# Substitutions in a minibinder against an archaeal MAGE domain-containing protein

Target, a MAGE domain-containing protein from a Thermoprotei archaeon: MPRGARKDPRLRRALRLLLLRGRSRPGVKGSELRKILGSDYNKVLMELNGKLSKLGLRVKAVLKRGEEVELEDKEKLEDAWIGIVLSEELVEEDLRSVGWRIDDLAVLASTIVLALSLGGKVSRKNIVELLRTKIPEWRIDVALDRFIKAGYLFEGEKDLIELGWRTYMEVDVEKLIKMLSYRPSKNQSA

Starting binder, 66 residues: MGVFDFLAKLLKPFREIDDREELREIVREWIRDYSGGDDSESVKRAKDAFDDVIDIFYEAKKRRKQ

The site was a largely helical, hydrophobic surface with charged edges. Binder helix 1 lay against target Leu105, Leu108, Ile112, Tyr152 and Val171, helix 2 covered Leu95 and Ile102, and helix 3 ran from Asp103 and Lys134 across Val113 to Leu180. Residues numbered above 66 are the target's, and the rest are the binder's unless stated otherwise.

All structures and binding effects described here came from prediction, not measurement. Each step modified the current lead, initially the starting binder, and was compared with it.

## 1. Position 42

The first step put aspartate in place of Ser42, a helix 3 residue hydrogen-bonded to target Asp103. The variant was predicted to bind about as well as the current lead and was not kept. Asp42 rested against Ile102 and Asp103. Neither the lost hydrogen bond nor the neighboring negative charges carried an evident cost.

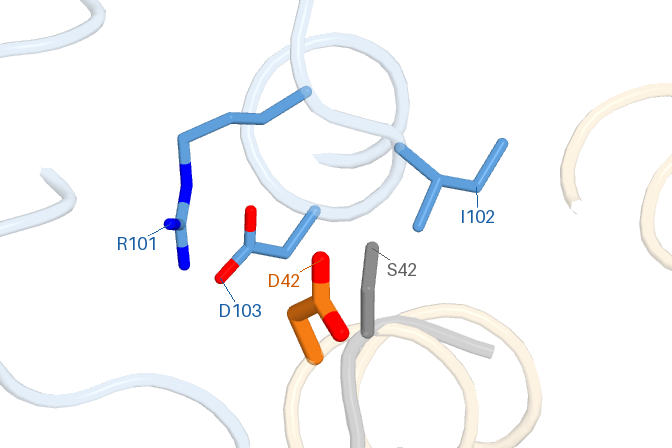
Aspartate in place of Ser42 near Arg101, Ile102 and Asp103, with the old side chain gray, the new one orange and target residues blue. Throughout, dashed lines are the polar contacts of just the one model drawn; the text follows the consensus of the predictions, so the two can differ.

## 2. Positions 49 and 61

In helix 3, glutamine went in place of Ala49, which grazed target Ala106, Leu131, Lys134 and Ile135, and tyrosine in place of Lys61, which contacted Met179. The predicted effect on binding was strongly detrimental, and the pair was dropped. No reliable binding arrangement emerged. Glutamine may have crowded the space around Ala49, but the tyrosine could also have been responsible.

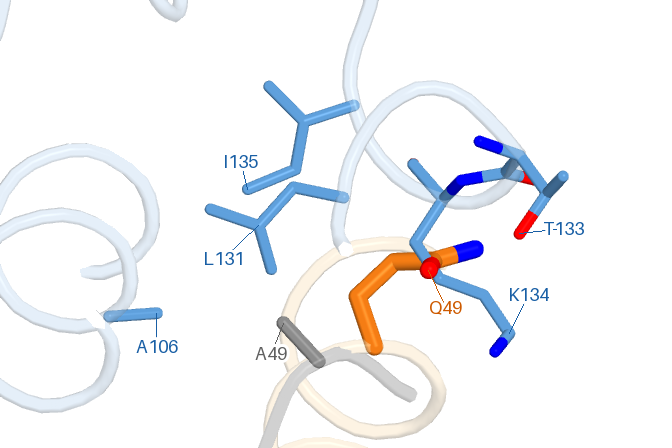
Glutamine in place of Ala49, overlaid on the earlier complex near target Ala106, Leu131, Lys134 and Ile135.

## 3. Positions 15 and 63

Tyrosine was introduced in place of Arg15, which lay against target Leu176 and Met179 from helix 1, and tryptophan in place of Arg63, a helix 3 residue with no consistent contact. The modelled interaction was essentially unaffected, so the lead stood. Tyr15 met Asp172, Lys175 and Leu176, while Trp63 only brushed Arg183. The ring plausibly substituted for arginine's long aliphatic stem.

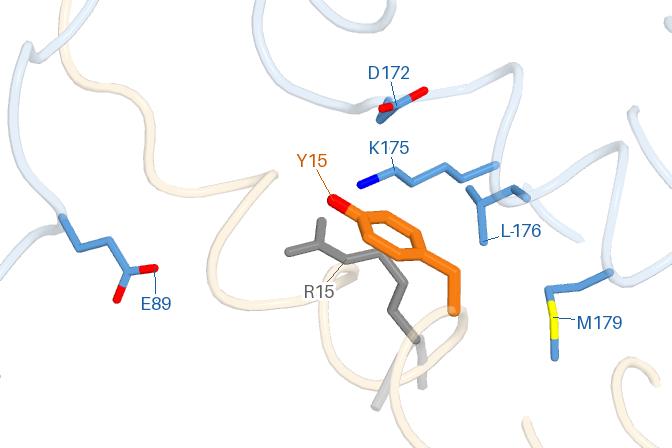
Tyrosine in place of Arg15 near target Asp172, Lys175, Leu176 and Met179.

## 4. Positions 43 and 57

Helix 3 received proline in place of both Val43, which grazed target Ile102, and Phe57, which covered Val113 and Leu180. These substitutions greatly weakened predicted binding and were discarded. The variant could not be placed on the target with confidence. Prolines within a helix interrupt its backbone hydrogen bonds, and this pair also removed a large hydrophobic contact.

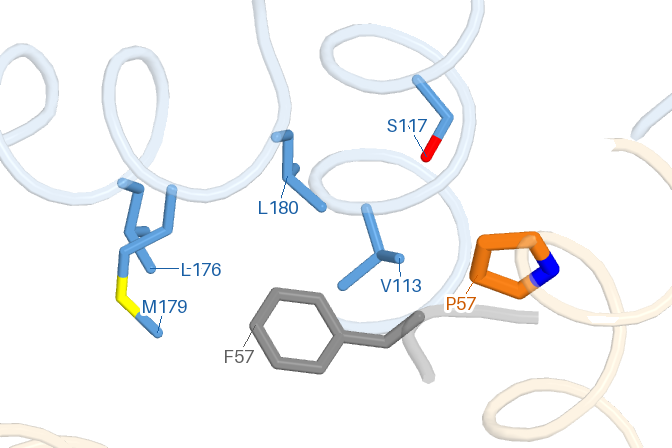
Proline in place of Phe57, overlaid on the earlier complex near target Val113, Leu176 and Leu180.

## 5. Position 52

This step tested alanine in place of Asp52, which formed a salt bridge from helix 3 to target Lys134. With alanine in place, the binder was predicted to outbind the current lead, which it replaced. Ala52 still touched Lys134, and binder Phe14 gained contact with Val113. Alanine's higher helix propensity and lower cost of burial may have outweighed the salt bridge.

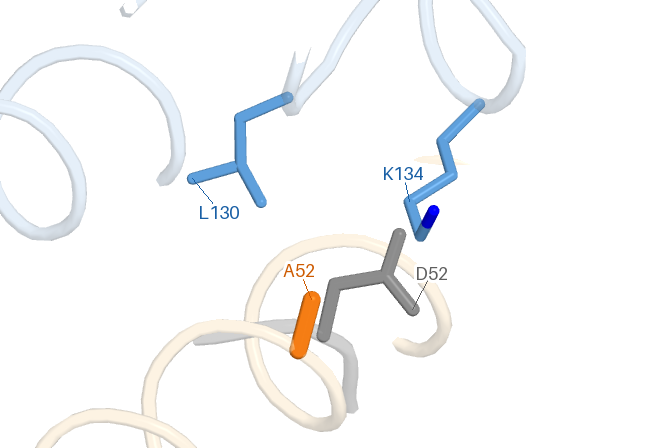
Alanine in place of Asp52 near target Leu130 and Lys134.

## 6. Positions 1 and 50

Serine went in place of the terminal Met1, which grazed target Leu19 and Arg166, and leucine in place of Phe50, which met Ala106 and Ala109 from helix 3. The variant was expected to bind more tightly and became the lead. Ser1 made no lasting contact, and Leu50 lay against Ala106. The binder shifted, bringing Val3 onto Trp100, Leu105 and Tyr152. The smaller leucine may have permitted a better seating, although neither substitution was tested alone.

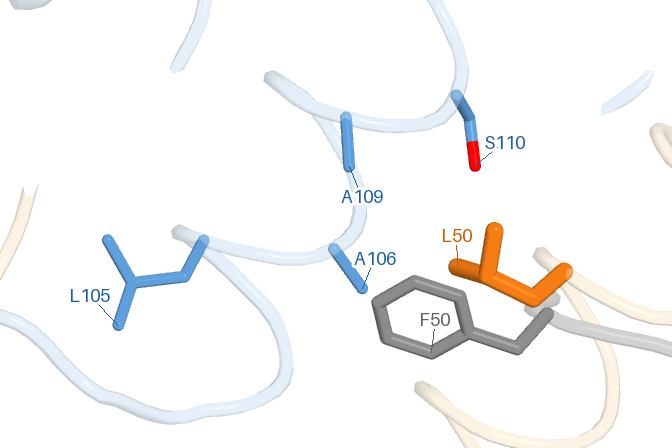
Leucine in place of Phe50 near target Ala106, Ala109 and Ser110.

## 7. Positions 3 and 63

Aspartate was placed in helix 1 in place of Val3, which nestled among target Trp100, Leu105, Phe147 and Tyr152, with glycine in place of Arg63, which grazed Ser117. The computed effect on binding was detrimental, and the lead was retained. The binder moved, Asp3 only brushed Val98, Tyr152 and Glu170, and Gly63 made no regular contact. A charge probably suited the hydrophobic pocket poorly, while glycine may have loosened helix 3.

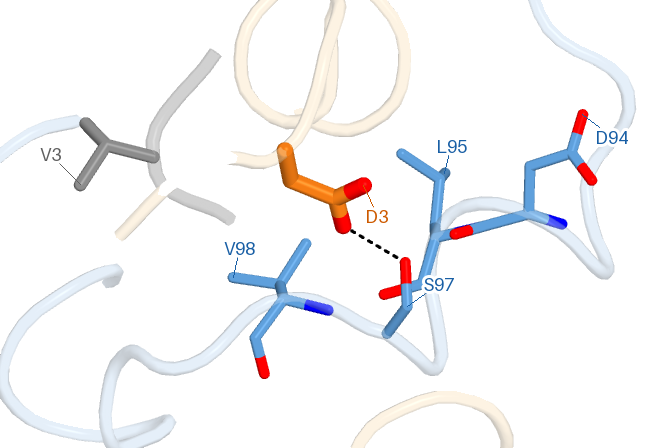
Aspartate in place of Val3 near target Asp94, Leu95, Ser97 and Val98, with the old binder overlaid on the new complex.

## 8. Position 2

Asparagine was tried in place of Gly2, a loop residue without a persistent target contact. Interaction with the target was predicted to be about the same, and glycine stayed. Asn2 reached Ser97, while binder Lys61 left Met179. This peripheral position apparently had room for a small polar group.

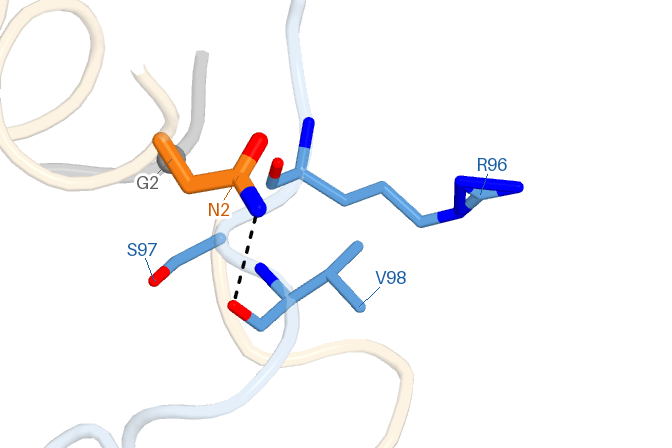
Asparagine in place of Gly2 near target Arg96, Ser97 and Val98, with the old binder overlaid.

## 9. Position 42

Alanine went in place of Ser42, which now hydrogen-bonded to target Arg101 and touched Asp103. The substitution left predicted binding largely unchanged and was not adopted. Ala42 kept only the Asp103 contact. Together with step 1, this suggested that the serine hydroxyl contributed little.

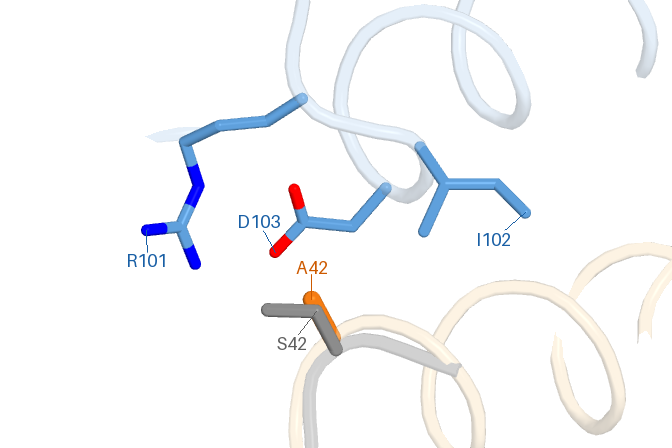
Alanine in place of Ser42 near target Arg101, Ile102 and Asp103, with the old binder overlaid.

## 10. Positions 4 and 7

Helix 1 received tyrosine in place of Phe4, which touched target Glu170, and histidine in place of Leu7, which sat among Leu108, Ala109, Ile112, Tyr152 and Val171. With both in place, the modelled binder fell far short of the current lead and was set aside. Tyr4 had no consistent partner, and His7 merely grazed Val171. A polar ring in leucine's hydrophobic pocket was the likelier cause, though it was not isolated.

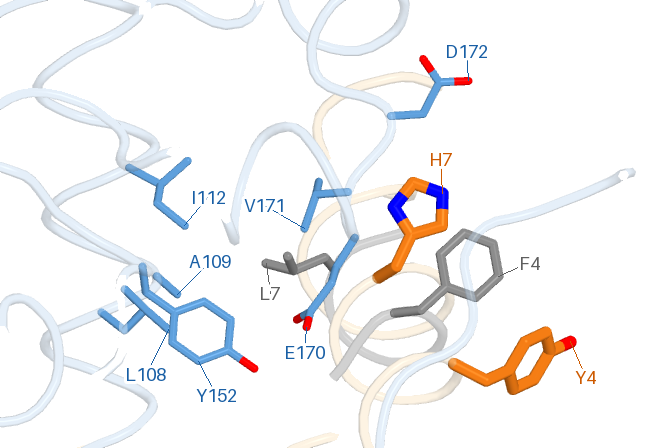
Histidine in place of Leu7 and tyrosine in place of Phe4, near target Leu108, Ile112, Tyr152, Glu170 and Val171.

## 11. Positions 52 and 61

In helix 3, serine went in place of Ala52, now against target Leu130, and tryptophan in place of Lys61, which contacted Met179. The variant was predicted to bind much less tightly and was dropped. Ser52 kept Leu130, and Trp61 met Arg183 instead of Met179. Binder Leu7, Leu50 and Phe57 each lost a contact. As in step 2, an aromatic residue at 61 accompanied a large loss, but serine's weaker helix propensity may also have mattered.

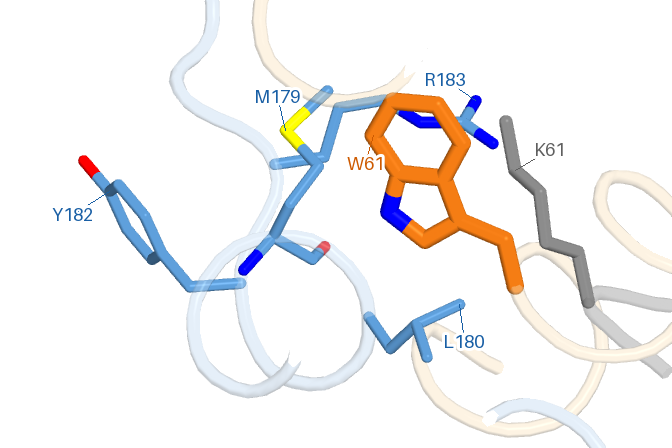
Tryptophan in place of Lys61 near target Met179, Leu180 and Arg183.

## 12. Position 11

Methionine was tested in place of Leu11, which contacted target Val171 from helix 1. The predicted effect on binding was neutral, and leucine remained. Met11 added Ala109, Ile112 and Val113 to that contact. Its greater flexibility may have offset the wider reach.

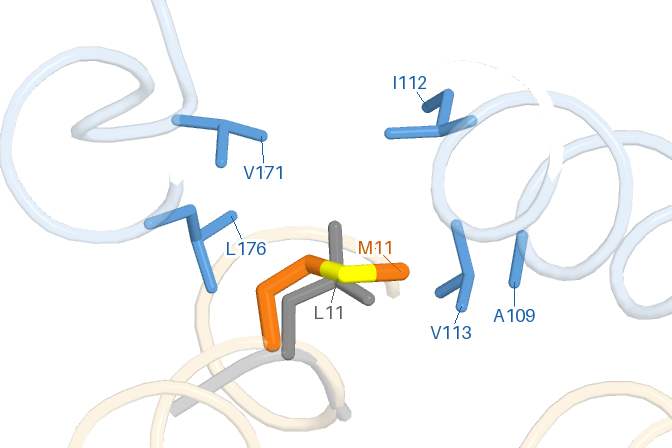
Methionine in place of Leu11 near target Ala109, Ile112, Val113 and Val171, with the old binder overlaid.

## 13. Position 50

Glutamate went in place of Leu50, which rested on target Ala106. The computed interaction was strongly disfavored, and the substitution was rejected. No dependable complex was obtained. Both phenylalanine and leucine had been accommodated here, so the likely problem was burying a charge against a nonpolar patch.

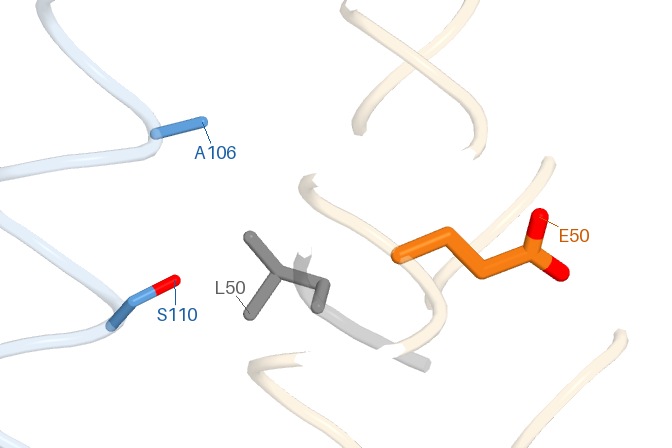
Glutamate in place of Leu50, overlaid on the earlier complex near target Ala106 and Ser110.

## 14. Positions 3 and 4

This step put proline in place of Val3, in the pocket of target Trp100, Leu105, Phe147 and Tyr152, and arginine in place of Phe4, beside Glu170. The pair strengthened predicted binding and was carried forward. Both new residues kept their predecessors' partners, so the contacts did not explain the gain. Proline is well tolerated at the start of a helix, and arginine could complement Glu170 electrostatically, although no salt bridge was seen.

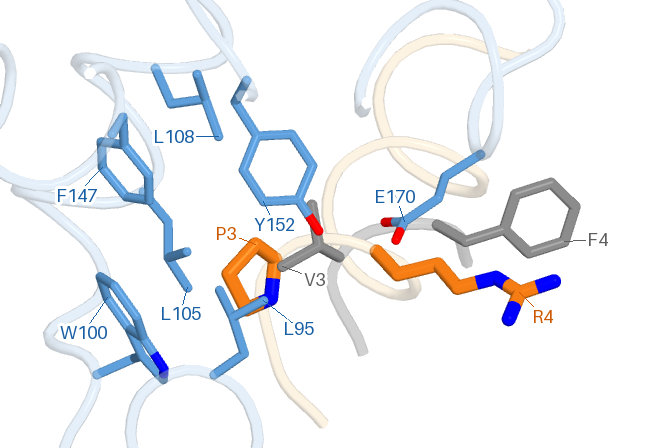
Proline in place of Val3 and arginine in place of Phe4, near target Trp100, Leu105, Phe147, Tyr152 and Glu170.

## 15. Positions 2 and 15

Asparagine went in place of Gly2, which now grazed target Trp100 and Leu105, and alanine in place of Arg15, which hydrogen-bonded to the Asp172 backbone and lay along Lys175 and Leu176. With these in place, the binder was expected to underperform the current lead, and neither was kept. Asn2 had no regular contact, Ala15 retained only Leu176, and binder Pro3 lost Trp100 and Phe147. Step 8 pointed toward the shortening at 15 as the cause, although asparagine might have behaved differently next to proline.

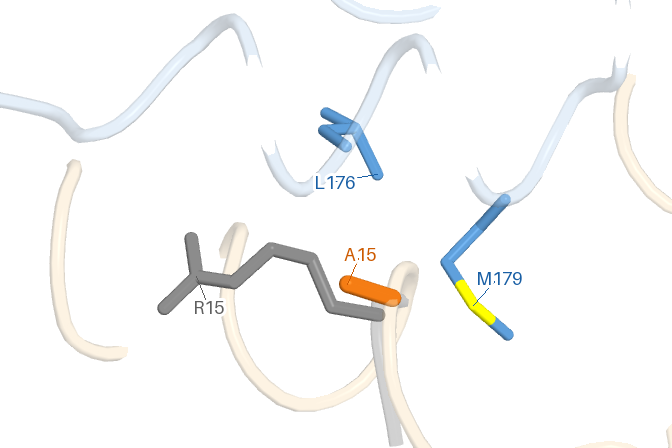
Alanine in place of Arg15 near target Leu176 and Met179, with the old binder overlaid.

## 16. Positions 6 and 56

Asparagine was introduced in place of Phe6, which covered target Ile102, Leu105 and Ala106 from helix 1, and leucine in place of Ile56, which met Leu114 and Leu130 from helix 3. The variant was predicted to bind less tightly, and the lead stood. Leu56 preserved its contacts, but Asn6 only brushed Leu95 and Leu105. The binder shifted, and Pro3 lost much of its pocket. Removal of the aromatic ring was the more plausible cause.

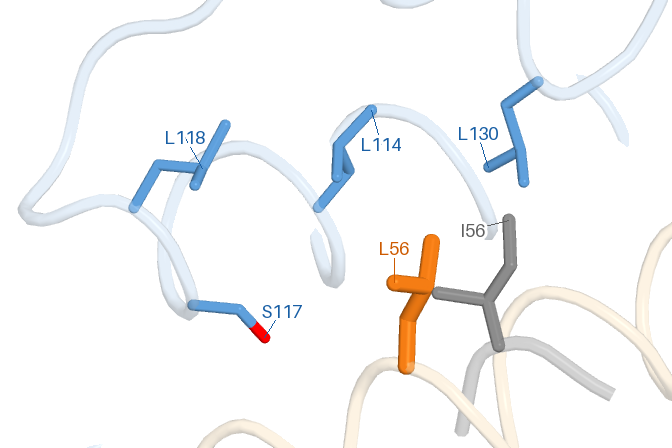
Leucine in place of Ile56 near target Leu114, Ser117, Leu118 and Leu130.

## 17. Positions 3 and 48

Valine returned in place of Pro3, among target Trp100, Leu105, Phe147 and Tyr152, with glutamate in place of Asp48, which touched Lys134 from helix 3. The modelled effect on binding was neutral, and neither was adopted. Val3 filled the same pocket and added Leu95, while Glu48 stayed against Lys134. Arg4 may therefore have supplied the gain in step 14, unless Glu48 masked a loss here.

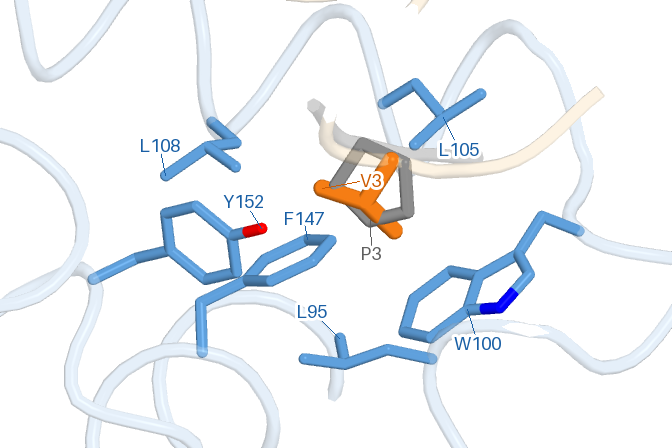
Valine in place of Pro3 near target Leu95, Trp100, Leu105, Phe147 and Tyr152.

## 18. Positions 14 and 43

Serine went in place of Phe14, which contacted target Val113 from helix 1, and threonine in place of Val43, which grazed Ile102. The interaction was predicted to be strongly disfavored, and the pair was discarded. Thr43 still grazed Ile102, whereas Ser14 lost steady contact and binder Arg15 lost its hold on Asp172, Lys175 and Leu176. Removing the phenyl ring probably disturbed this end of helix 1, although a contribution from threonine was not excluded.

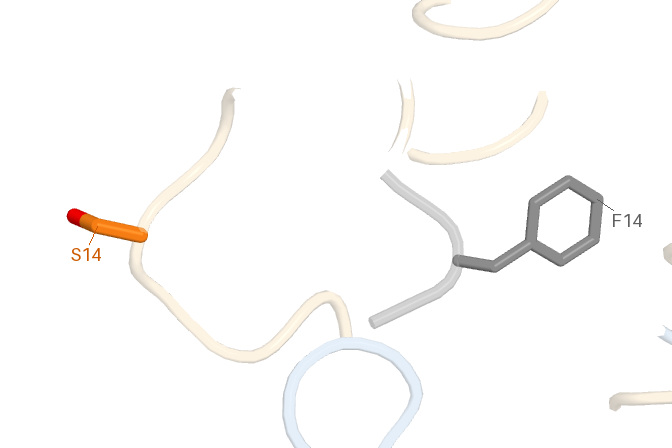
Serine in place of Phe14, with the old binder overlaid and no target residue near enough to be drawn.

## The final design and what the target favors

The best design was the lead from step 14, carrying Ser1, Pro3, Arg4, Leu50 and Ala52. It was predicted to bind far better than the starting binder, with a confidently modelled interface.

Final binder: SGPRDFLAKLLKPFREIDDREELREIVREWIRDYSGGDDSESVKRAKDALDAVIDIFYEAKKRRKQ

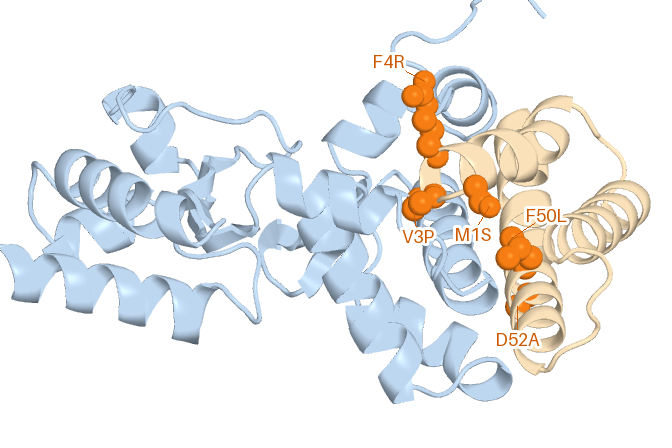
The whole final complex, with the target pale blue, the binder pale orange and the side chains that differ from the start as orange spheres.

The predictions favored a hydrophobic face on helix 1: proline or valine at 3 against target Trp100, Phe147 and Tyr152, phenylalanine at 6 over Leu105, leucine at 7 against Leu108 and Ile112, and phenylalanine at 14 on Val113. At the edges, they were consistent with arginine at 4 near Glu170 and a large side chain at 15 along Lys175 and Leu176. Ile31 and Tyr34 of helix 2 covered Ile102 but were never varied.

On helix 3, they favored a nonpolar residue such as leucine at 50 over target Ala106 and alanine rather than aspartate at 52, with Val53, Ile56 and Phe57 continuing the hydrophobic strip. Positions 11 and 42 tolerated the alternatives tried.

The clearest thing to avoid was a negative charge at 50. Evidence from paired substitutions also argued against polar or charged residues at 3, 6, 7 and 14, alanine at 15, prolines within helix 3, glutamine at 49 and aromatic residues at 61.